Mutations in an antibody Fv against a bacterial DUF427 domain-containing protein

The surface that this Fv covers on its target, a bacterial DUF427 domain-containing protein, has two main parts. One is the N-terminal tail and the strand that follows it. The other is a largely nonpolar loop leading into a helix that bears an aspartate. Structures and binding effects here are all model predictions, and experiments might show something different.

Target sequence: MTAPGHPHAIHIEPNPNRVRVMFNGTVIADTRRALVLREGPLPPAQYIPREDVAMAFLRPTTHSTHCPFKGDASYFTVSVDGRTAENAVWTYQAPLLAVADIKDYVAFYPEKMDAIEELPPSA

Starting design: VH: QVELVQSGAEVKKPGESLKISCKGSGYSKYQLVLGWVRQAPGKGLEWMGIISVRAGMKRYSPSFQGQVTISADKSISTAYLQWSSLKASDTAMYYCARLVFLIGGGYFDYWGQGTLVTVSS VL: DIALTQPASVSGSPGQSITISCTGTSSDIDDDYLVSWYQQHPGKAPKLMIYENSERASGVSNRFSGSKSGNTASLTISGLQAEDEADYYCSSYSVSRERAVFGGGTKLTVL

Modelled complex:
Amino acid sequence: MTAPGHPHAIHIEPNPNRVRVMFNGTVIADTRRALVLREGPLPPAQYIPREDVAMAFLRPTTHSTHCPFKGDASYFTVSVDGRTAENAVWTYQAPLLAVADIKDYVAFYPEKMDAIEELPPSA
Amino acid sequence: QVELVQSGAEVKKPGESLKISCKGSGYSKYQLVLGWVRQAPGKGLEWMGIISVRAGMKRYSPSFQGQVTISADKSISTAYLQWSSLKASDTAMYYCARLVFLIGGGYFDYWGQGTLVTVSS
Amino acid sequence: DIALTQPASVSGSPGQSITISCTGTSSDIDDDYLVSWYQQHPGKAPKLMIYENSERASGVSNRFSGSKSGNTASLTISGLQAEDEADYYCSSYSVSRERAVFGGGTKLTVL
């Protein structure tokens, strides 16, 4: 059967670790319930439930992208104390079934954040 | 080792309702997406629809849209196939099977044992 | 959507090789579909034999092989044995259309 890391596999699994997202001196996300999306050879993506995100720092934008097997992504800009990261957060509100579990979760571009930390579950 | 265990055989009359189940175990690391497949006596396999158990998202074959209801209870890793009013033509074996996704496709890697539904007056 | 066409039956003698075809009749732009193959003995659930056109499922004998050229996939069984007598189905799932299809099935008889 298809195993994790198979070059063509698409699957979602819970992240057992704590994930924190830092921007401009602020923790804007902190979760023990992230989902990891693995898409063939691509780096894994961390999807964070909105209840673990400081959504007040996120402003929806009109930017959109399309993936043939995930659907249409919409975006947020992060703003903390006057510093902004444009379209730094994406989400799928109507994902295709192959990635249904990430519906309404958000993911962050690591290069637009000060840090995305993955910590042991005990931390 | 993934297991899919289906509810037992059913003997029903036309017009009665029915809900059959498929419970998954041994897969807690990965998402669970289940398909329902019908096989009328002496006939081939027909895909009826799929459901993501945790997300509740479902899709129906056009041939079965409006004819059955697919649902799930994520707390017990169970999917359901339900009729509000059975017909004699619903007599068939019903399988559930786990759908695995690849870039560009998918396949059914594990199958339940089947639930025989007999509808006769 | 893709419709998958299989011969209704094939037969072979023990020790021979046989091939079961599965031809897609596609009207959409995604003609590069992936095929999986299932074996079903009477009264039993289907069993995955081949996925991703040519990959054998765990525990499947290397006498079973799959290939695909253009719109036609093939399942080849070499060294045919009596227990290979079963129904064989091809299938494909379209991620973008979120739909599966099965071929009509092929009954293999071992004479």
């Amino acid at each position: 059967m298809t195993a994790p890391g198979h070059p063509h596999a698409i699957h979602i699994e819970p992240n057992p670790n704590r994930v924190r997202v830092m921007f401009n001196g602020t923790v804007i996300a902190d979760t023990r319930r992230a989902l990891v999306l693995r898409e063939g050879p691509l780096p894994p993506a961390q999807y964070i439930p909105r209840e673990d995100v400081a959504m007040a720092f996120l402003r929806p934008t009109t930017h959109s992208t399309h993936c043939p097997f995930k659907g249409d992504a919409s975006y947020f800009t992060v703003s903390v104390d006057g510093r902004t990261a444009e379209n730094a957060v994406w989400t799928y509100q109507a994902p295709l079934l192959a990635v249904a579990d990430i519906k309404d979760y958000v993911a962050f571009y690591p290069e637009k954040m000060d840090a995305i930390e993955e910590l042991p579950p005990s931390a | 080792q993934v297991e899919l265990v289906q509810s037992g055989a059913e003997v029903k009359k036309p017009g009665e309702s029915l809900k059959i189940s498929c419970k998954g175990s041994g897969y807690s690391k990965y998402q669970l997406v289940l398909g329902w497949v019908r096989q009328a006596p002496g006939k081939g396999l027909e895909w009826m629809g799929i459901i993501s158990v945790r997300a509740g998202m479902k899709r129906y074959s056009p041939s079965f849209q409006g004819q059955v209801t697919i649902s799930a209870d994520k707390s017990i890793s169970t999917a359901y196939l339900q009729w509000s009013s059975l017909k004699a033509s619903d007599t068939a074996m019903y399988y559930c099977a786990r759908l695995v996704f690849l870039i560009g496709g998918g396949y059914f890697d594990y199958w339940g044992q089947g639930t025989l539904v007999t509808v006769s007056s | 959507d893709i419709a998958l066409t299989q011969p209704a039956s094939v037969s072979g003698s023990p020790g021979q090789s046989i091939t079961i075809s599965c031809t897609g009749t596609s009207s959409d732009i995604d003609d590069d579909y992936l095929v999986s193959w299932y074996q079903q003995h009477p009264g039993k659930a289907p069993k995955l034999m081949i996925y991703e056109n040519s990959e054998r499922a765990s525990g499947v004998s290397n006498r079973f092989s799959g290939s695909k050229s253009g719109n036609t996939a093939s399942l080849t069984i070499s060294g045919l044995q009596a227990e290979d007598e079963a129904d064989y189905y091809c299938s494909s799932y379209s991620v973008s259309r979120e739909r599966a299809v099965f071929g009509g099935g092929t009954k293999l008889t071992v004479l």

Binder residues carry H: for the heavy chain or L: for the light chain, and residues without a prefix belong to the target. Numbering is sequential along each chain. Each variant is made from, and compared with, the incumbent, the best design so far.

The mutation L:p.Ala57Ser is predicted not to matter for binding. Neither alanine nor serine keeps a contact with the target from this CDR-L2 position, so the added hydroxyl appears to have no partner there. The starting design remains the incumbent.

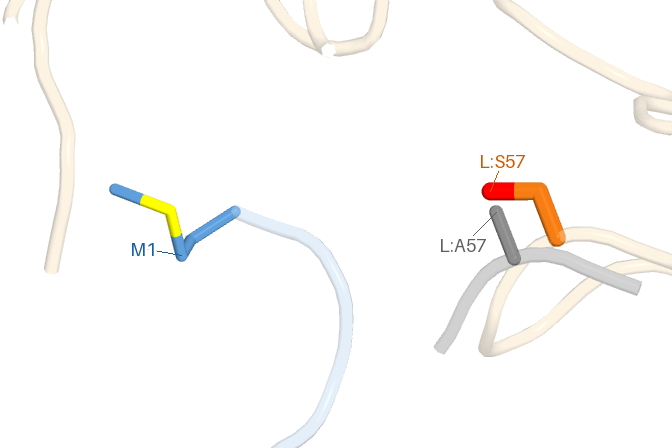
L:p.Ala57Ser is shown with Met1, with the old side chain gray, the new one orange and the target blue. Only one of the repeated predictions is pictured each time, with dashes for its possible hydrogen bonds; some don't hold up in repeat predictions, and the text doesn't count them.

For L:p.Glu98Arg, the computed consequence is a large loss in complex formation. In CDR-L3, glutamate rests against Leu96 and hydrogen bonds to the Leu97 backbone. Arginine keeps the packing but loses the bond, plausibly because it cannot accept a hydrogen bond as a carboxylate does. The H:Lys29 salt bridge to Glu13 and the H:Phe101 backbone bond to Ile10 also go. Glutamate stays.

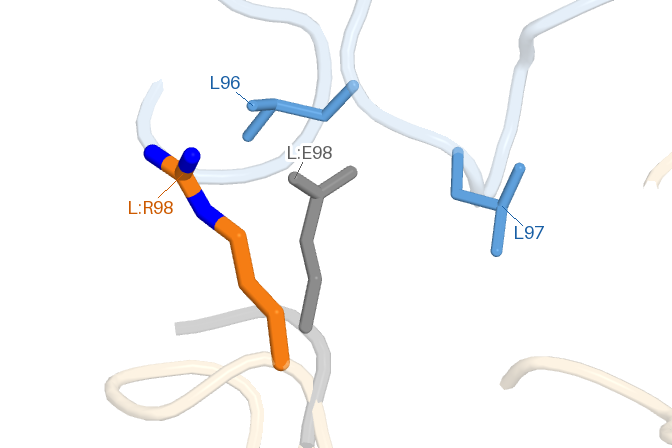
L:p.Glu98Arg is shown beside Leu96 and Leu97.

After H:p.Leu102Tyr, the binder is expected to bind as before. Both side chains lie against His8 from CDR-H3, and the aromatic ring seems to offer no advantage over leucine. The mutation is not kept.

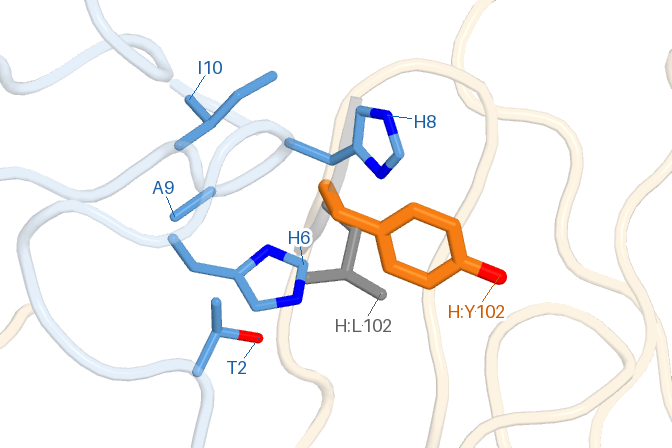
H:p.Leu102Tyr appears with Thr2, His6 and His8.

With H:p.Tyr30Phe + H:p.Gly56Ser, the binder is modelled to bind the target more readily. In CDR-H1, tyrosine lies against Pro4 and His11, whereas phenylalanine sits against Pro14, Leu35 and Asp101, a partly nonpolar patch suited to a ring. Its neighbour H:Gln31 gains hydrogen bonds to Ile10 and Asp101, although H:Lys29 loses its salt bridge. Neither residue at H:56 holds a target contact. The resettled CDR-H1 may explain the gain, but neither mutation is tested alone. This variant becomes the incumbent.

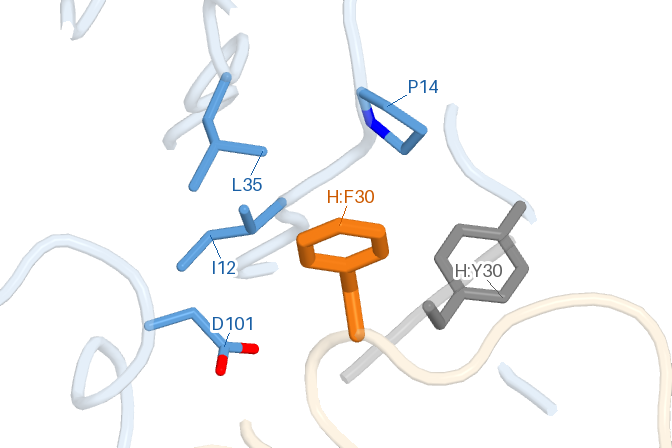
H:p.Tyr30Phe is shown with Pro14, Leu35 and Asp101, the old binder laid onto the new pose.

For the L:p.Glu98Trp variant, predicted engagement of the target wanes sharply. The variant cannot be placed reliably on the target, so its contacts are unknown. Like arginine, tryptophan is larger than glutamate and lacks its carboxylate, which suggests that the site by Leu96 and Leu97 prefers a smaller hydrogen bond acceptor. The incumbent stands.

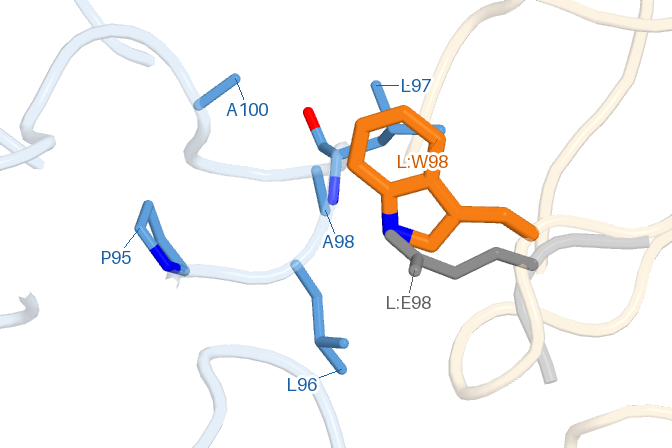
L:p.Glu98Trp is laid onto the earlier design's pose near Leu96 and Leu97.

With H:p.Phe30Ile + H:p.Gln31Tyr in place, computed binding is weaker than for the incumbent. Isoleucine keeps Pro14 but not Leu35 or Asp101. Tyrosine lies along Ile12, Glu13 and Pro14 and bonds to the Glu13 backbone, giving up glutamine's bonds to the backbones of Ile10, Ile12 and Ala98. Either loss could be responsible, and both mutations are dropped.

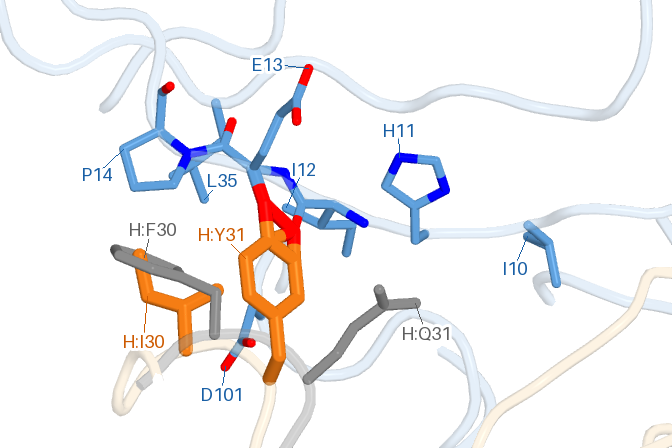
H:p.Phe30Ile + H:p.Gln31Tyr is shown with Ile10 through Pro14, Leu35 and Asp101.

The mutation H:p.Ser52Ala seems, in the prediction, to make no difference to binding. In the incumbent this CDR-H2 serine only grazes Leu97, Ala100 and Asp101, and alanine still brushes Leu97 and Ala100. The hydroxyl apparently contributes little. Serine is retained.

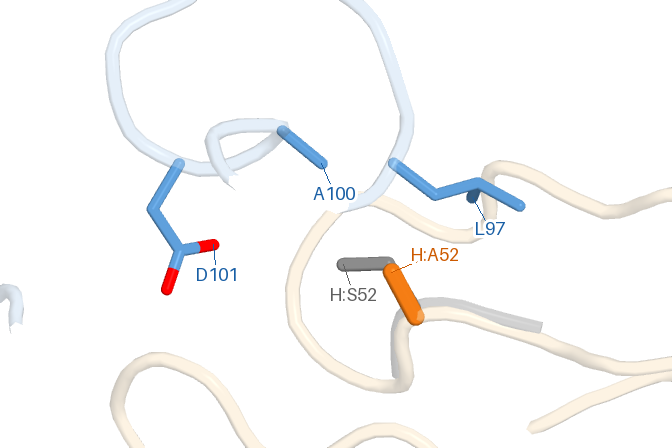
H:p.Ser52Ala appears beside Leu97, Ala100 and Asp101.

For H:p.Ile103Tyr, modelled complex formation is about the same. Both residues pair backbone to backbone with His8 and lean on His8, Ile10 and Phe69 from CDR-H3. Tyrosine adds packing and a hydrogen bond with Glu39, while H:Met57 loses touch with Leu97, and these changes may cancel. Isoleucine stays.

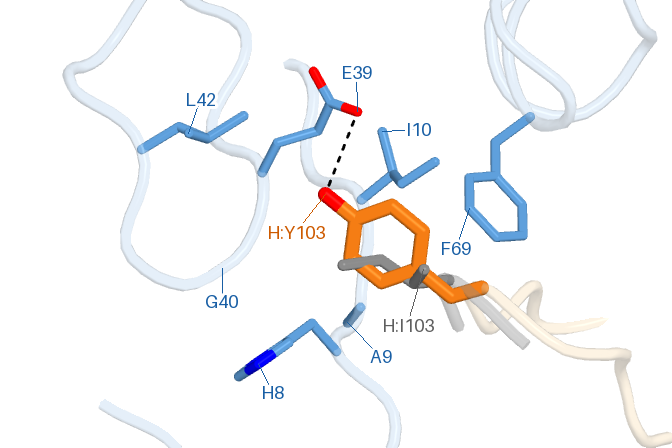
H:p.Ile103Tyr is shown among His8, Ile10, Glu39 and Phe69.

After H:p.Arg54Tyr + H:p.Arg59Lys + H:p.Phe101Arg + L:p.Tyr51Thr, the binder is expected to bind far more loosely. No dependable structure of the complex emerges. In the incumbent, H:Arg54 forms a salt bridge with Asp101, H:Arg59 touches Leu97, H:Phe101 covers Ile10, Leu97 and Ala98, and the framework residue L:Tyr51 skims His6. Removing the salt bridge and putting a charge on a nonpolar patch are both plausible causes, but they cannot be separated. Nothing is carried forward.

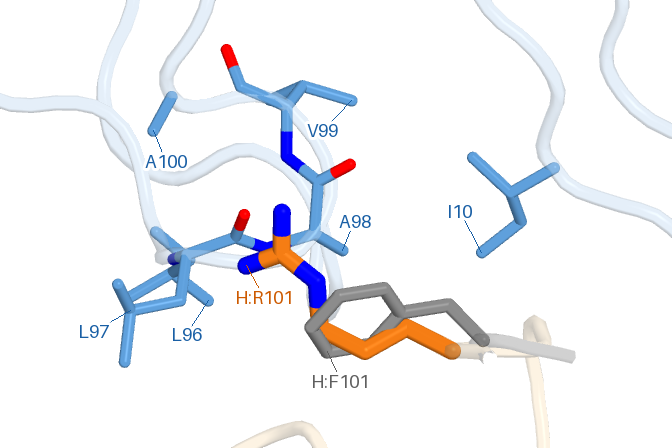
H:p.Phe101Arg is laid onto the earlier design's pose near Ile10, Leu97 and Ala98.

Carrying H:p.Lys29Glu + H:p.Phe30Tyr + H:p.Ala55Ile + L:p.Val95Asn, the binder is predicted to bind more readily. In CDR-H2, isoleucine extends alanine's contact with Ala100 to Asp101, covering more of the helix. The restored tyrosine keeps phenylalanine's place on Pro14, Leu35 and Asp101, so that site accepts either ring. H:Glu29 just reaches Asp101, where lysine has no lasting contact, and L:Asn95 meets Phe69 as valine does. The extra helix packing may help, though no mutation can be credited alone. All four pass into the new incumbent.

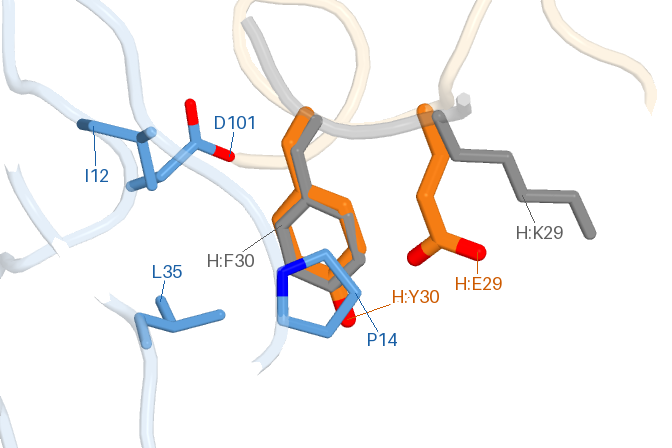
H:p.Lys29Glu + H:p.Phe30Tyr is shown with Ile12, Pro14, Leu35 and Asp101.

Computed engagement of the target by the H:p.Gln31Asn variant declines. Glutamine bonds to the backbones of Ile10, Ile12 and Ala98, lies against His11 and Ile12, and bonds to Asp101 through its own backbone. Asparagine keeps only the bond to Ile12. It has the same amide on a side chain one methylene shorter, so reach probably matters. Glutamine stays.

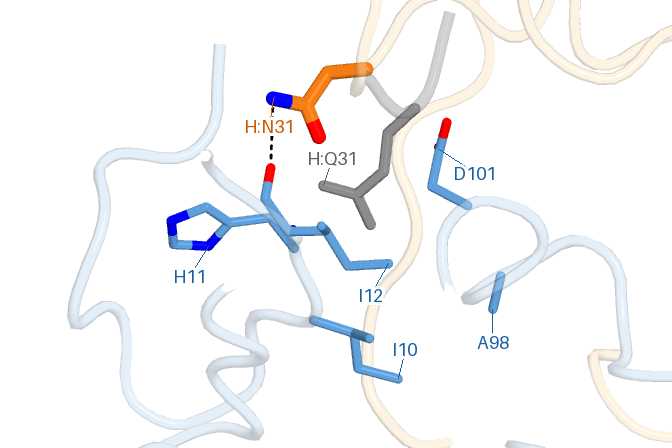
H:p.Gln31Asn appears with Ile10, His11, Ile12, Ala98 and Asp101.

With H:p.Gln31Asn + L:p.Asp30Gly in place, predicted binding is weaker than for the incumbent. Here asparagine preserves the packing and the bonds to Ile12 and Asp101, but still misses Ile10 and Ala98. Neither residue at L:30, in CDR-L1, holds on to the target, and L:Glu52 loses its packing against His8. The shorter amide is again the likely cause, and the pair is discarded.

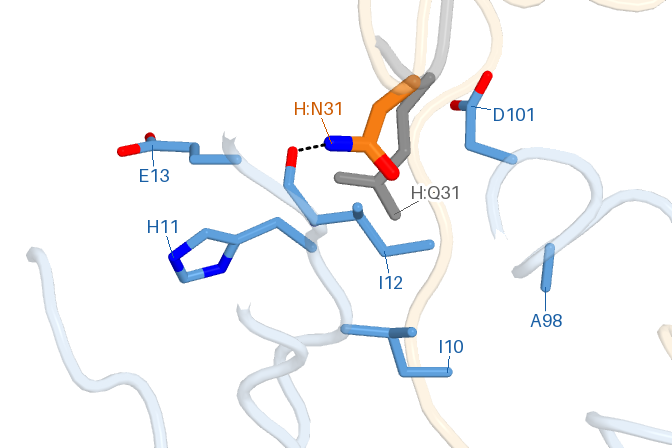
H:p.Gln31Asn is shown with Ile10 through Glu13, Ala98 and Asp101.

The combination H:p.Gln31Asn + H:p.Ser52Asn + H:p.Ile55Ala + L:p.Tyr93Leu is predicted to hurt binding greatly. H:Asn31 again misses Ile10, alanine at H:55 gives up Asp101, leucine at L:93 loses a faint contact with Leu97, and L:Asn95 leaves Phe69. H:Asn52 gains hydrogen bonds to the Leu97 backbone and Asp101, but these do not rescue the variant. The incumbent is unchanged.

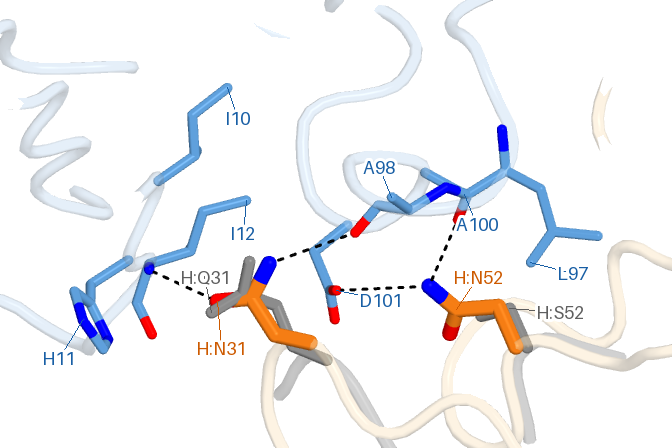
H:p.Gln31Asn + H:p.Ser52Asn appears with Ile10, Ile12, Leu97, Ala98 and Asp101.

For H:p.Gln31Phe + H:p.Arg54Tyr + H:p.Ile103Pro + L:p.Glu98Arg, the modelled consequence is a large loss in complex formation. The binder's placement is too uncertain to assign new contacts. The mutations remove the amide that binds the strand, the charge that pairs with Asp101 and the carboxylate at Leu97. Proline also lacks a backbone NH and could disturb the pairing with His8. Their separate shares are unknown, and none is kept.

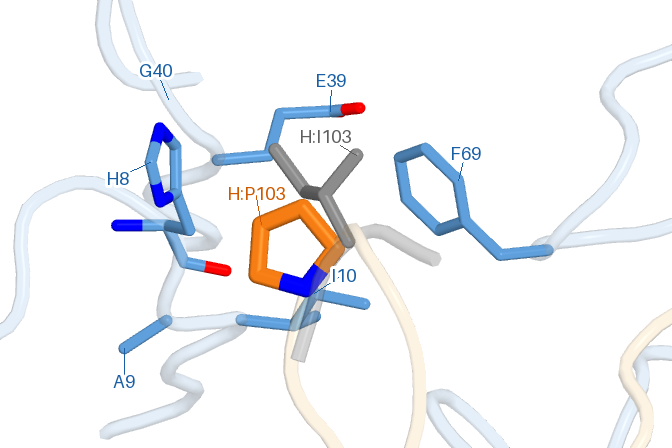
H:p.Ile103Pro is laid onto the earlier design's pose near His8, Ile10 and Phe69.

After H:p.Arg98Trp, the binder is expected to bind more tightly. Neither residue at this CDR-H3 position keeps a contact with the target, so direct contacts do not explain the gain. Elsewhere H:Tyr27 comes to rest on Met1, and H:Gln31 loses its bond to Ala98. Tryptophan may act indirectly, by shaping the neighbouring loops. This variant becomes the incumbent.

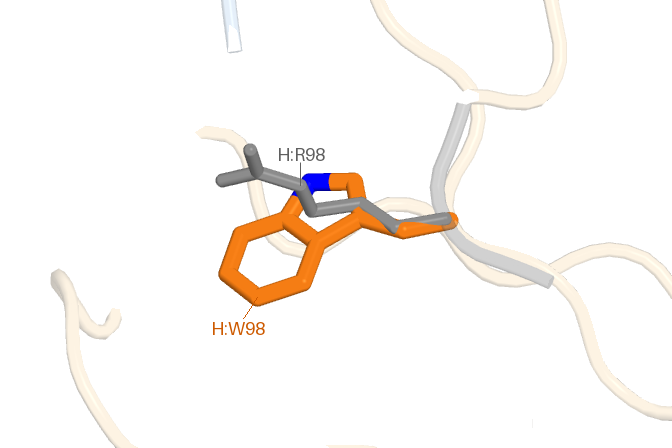
H:p.Arg98Trp is shown with no target residue near enough to draw.

Given H:p.Glu29Thr + H:p.Leu102Asp, the binder is computed to bind less readily. Threonine grazes Asp101 just as glutamate does. Aspartate, however, abandons leucine's packing on Thr2, His6 and His8 and only skims Ala9 and Phe69. The binder shifts on the target, and H:Ile103 loses its backbone pairing with His8. Since tyrosine is tolerated at H:102, the tail probably prefers a sizeable uncharged side chain, though the aspartate is not tested alone. Both mutations are dropped.

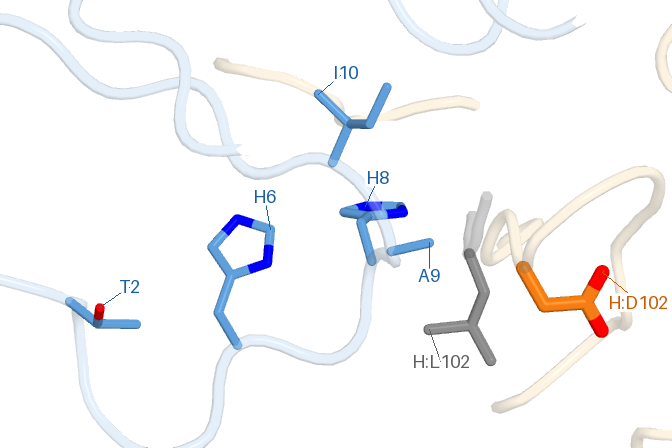
H:p.Leu102Asp appears with Thr2, His6, His8 and Ala9.

For the H:p.Glu29Lys + H:p.Gln31Gly + H:p.Val53Ile + H:p.Trp98Arg variant, predicted engagement falls steeply. Glycine keeps the backbone bond to Asp101 but has no side chain to hold Ile10, His11 and Ile12. Arginine at H:98 only brushes Met1 and undoes a favorable mutation. H:29 remains marginal at Asp101, and H:53 has no lasting contact either way. The changes at H:31 and H:98 are the likeliest contributors, and the incumbent stands.

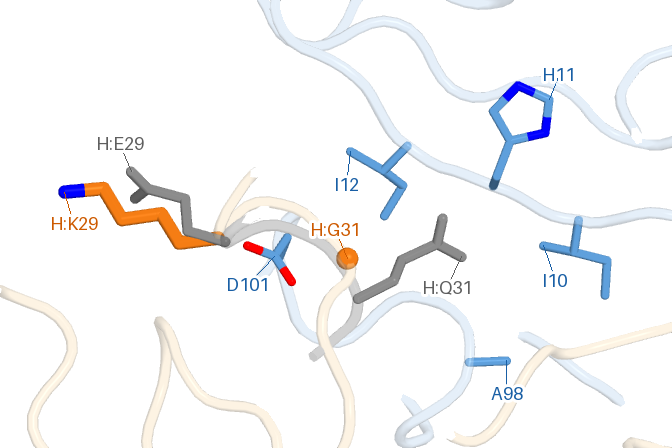
H:p.Glu29Lys + H:p.Gln31Gly is shown with Ile10, His11, Ile12 and Asp101.

The best design overall is the incumbent established by H:p.Arg98Trp. It differs from the start by H:p.Lys29Glu + H:p.Ala55Ile + H:p.Gly56Ser + H:p.Arg98Trp + L:p.Val95Asn, with H:30 back to tyrosine but on a different patch. It is predicted to bind far better than the starting design, and its interface is modelled with confidence.

Final design: VH: QVELVQSGAEVKKPGESLKISCKGSGYSEYQLVLGWVRQAPGKGLEWMGIISVRISMKRYSPSFQGQVTISADKSISTAYLQWSSLKASDTAMYYCAWLVFLIGGGYFDYWGQGTLVTVSS VL: DIALTQPASVSGSPGQSITISCTGTSSDIDDDYLVSWYQQHPGKAPKLMIYENSERASGVSNRFSGSKSGNTASLTISGLQAEDEADYYCSSYSNSRERAVFGGGTKLTVL

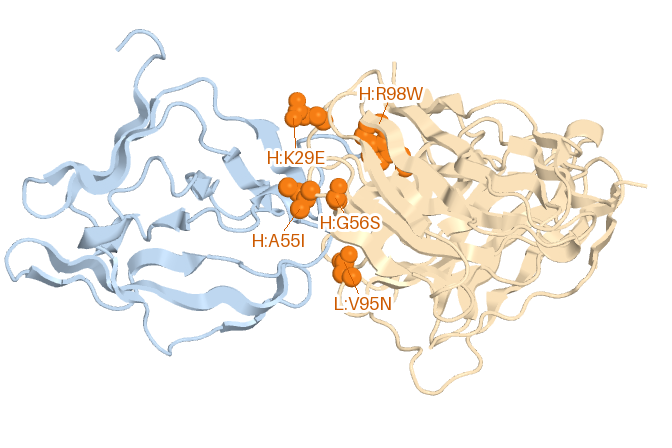
The whole final complex is shown with the target pale blue, the binder pale orange and the side chains that differ from the start as orange spheres.

The predictions favor a binder that hydrogen bonds to this target's exposed backbone and covers the nonpolar patches beside it. Along the tail and strand, that means glutamine at H:31 to reach Ile10 and Ile12, an aromatic ring at H:30 on Pro14 and Leu35, leucine or tyrosine at H:102, and isoleucine or tyrosine at H:103 with its backbone paired to His8. At the loop and helix, they favor glutamate at L:98 for the Leu97 backbone. With support only from combined mutations, they also favor phenylalanine at H:101 over Leu97 and Ala98, arginine at H:54 against Asp101, and isoleucine at H:55 on the helix. Tryptophan at H:98 is preferred to arginine despite making no direct contact.

The changes to avoid, by these predictions, are shortening H:Gln31 and replacing L:Glu98 with arginine or tryptophan. An aromatic residue at H:31, tyrosine at H:54, a charge at H:101 or H:102, and proline at H:103 are also suspect, although each is seen only alongside other mutations.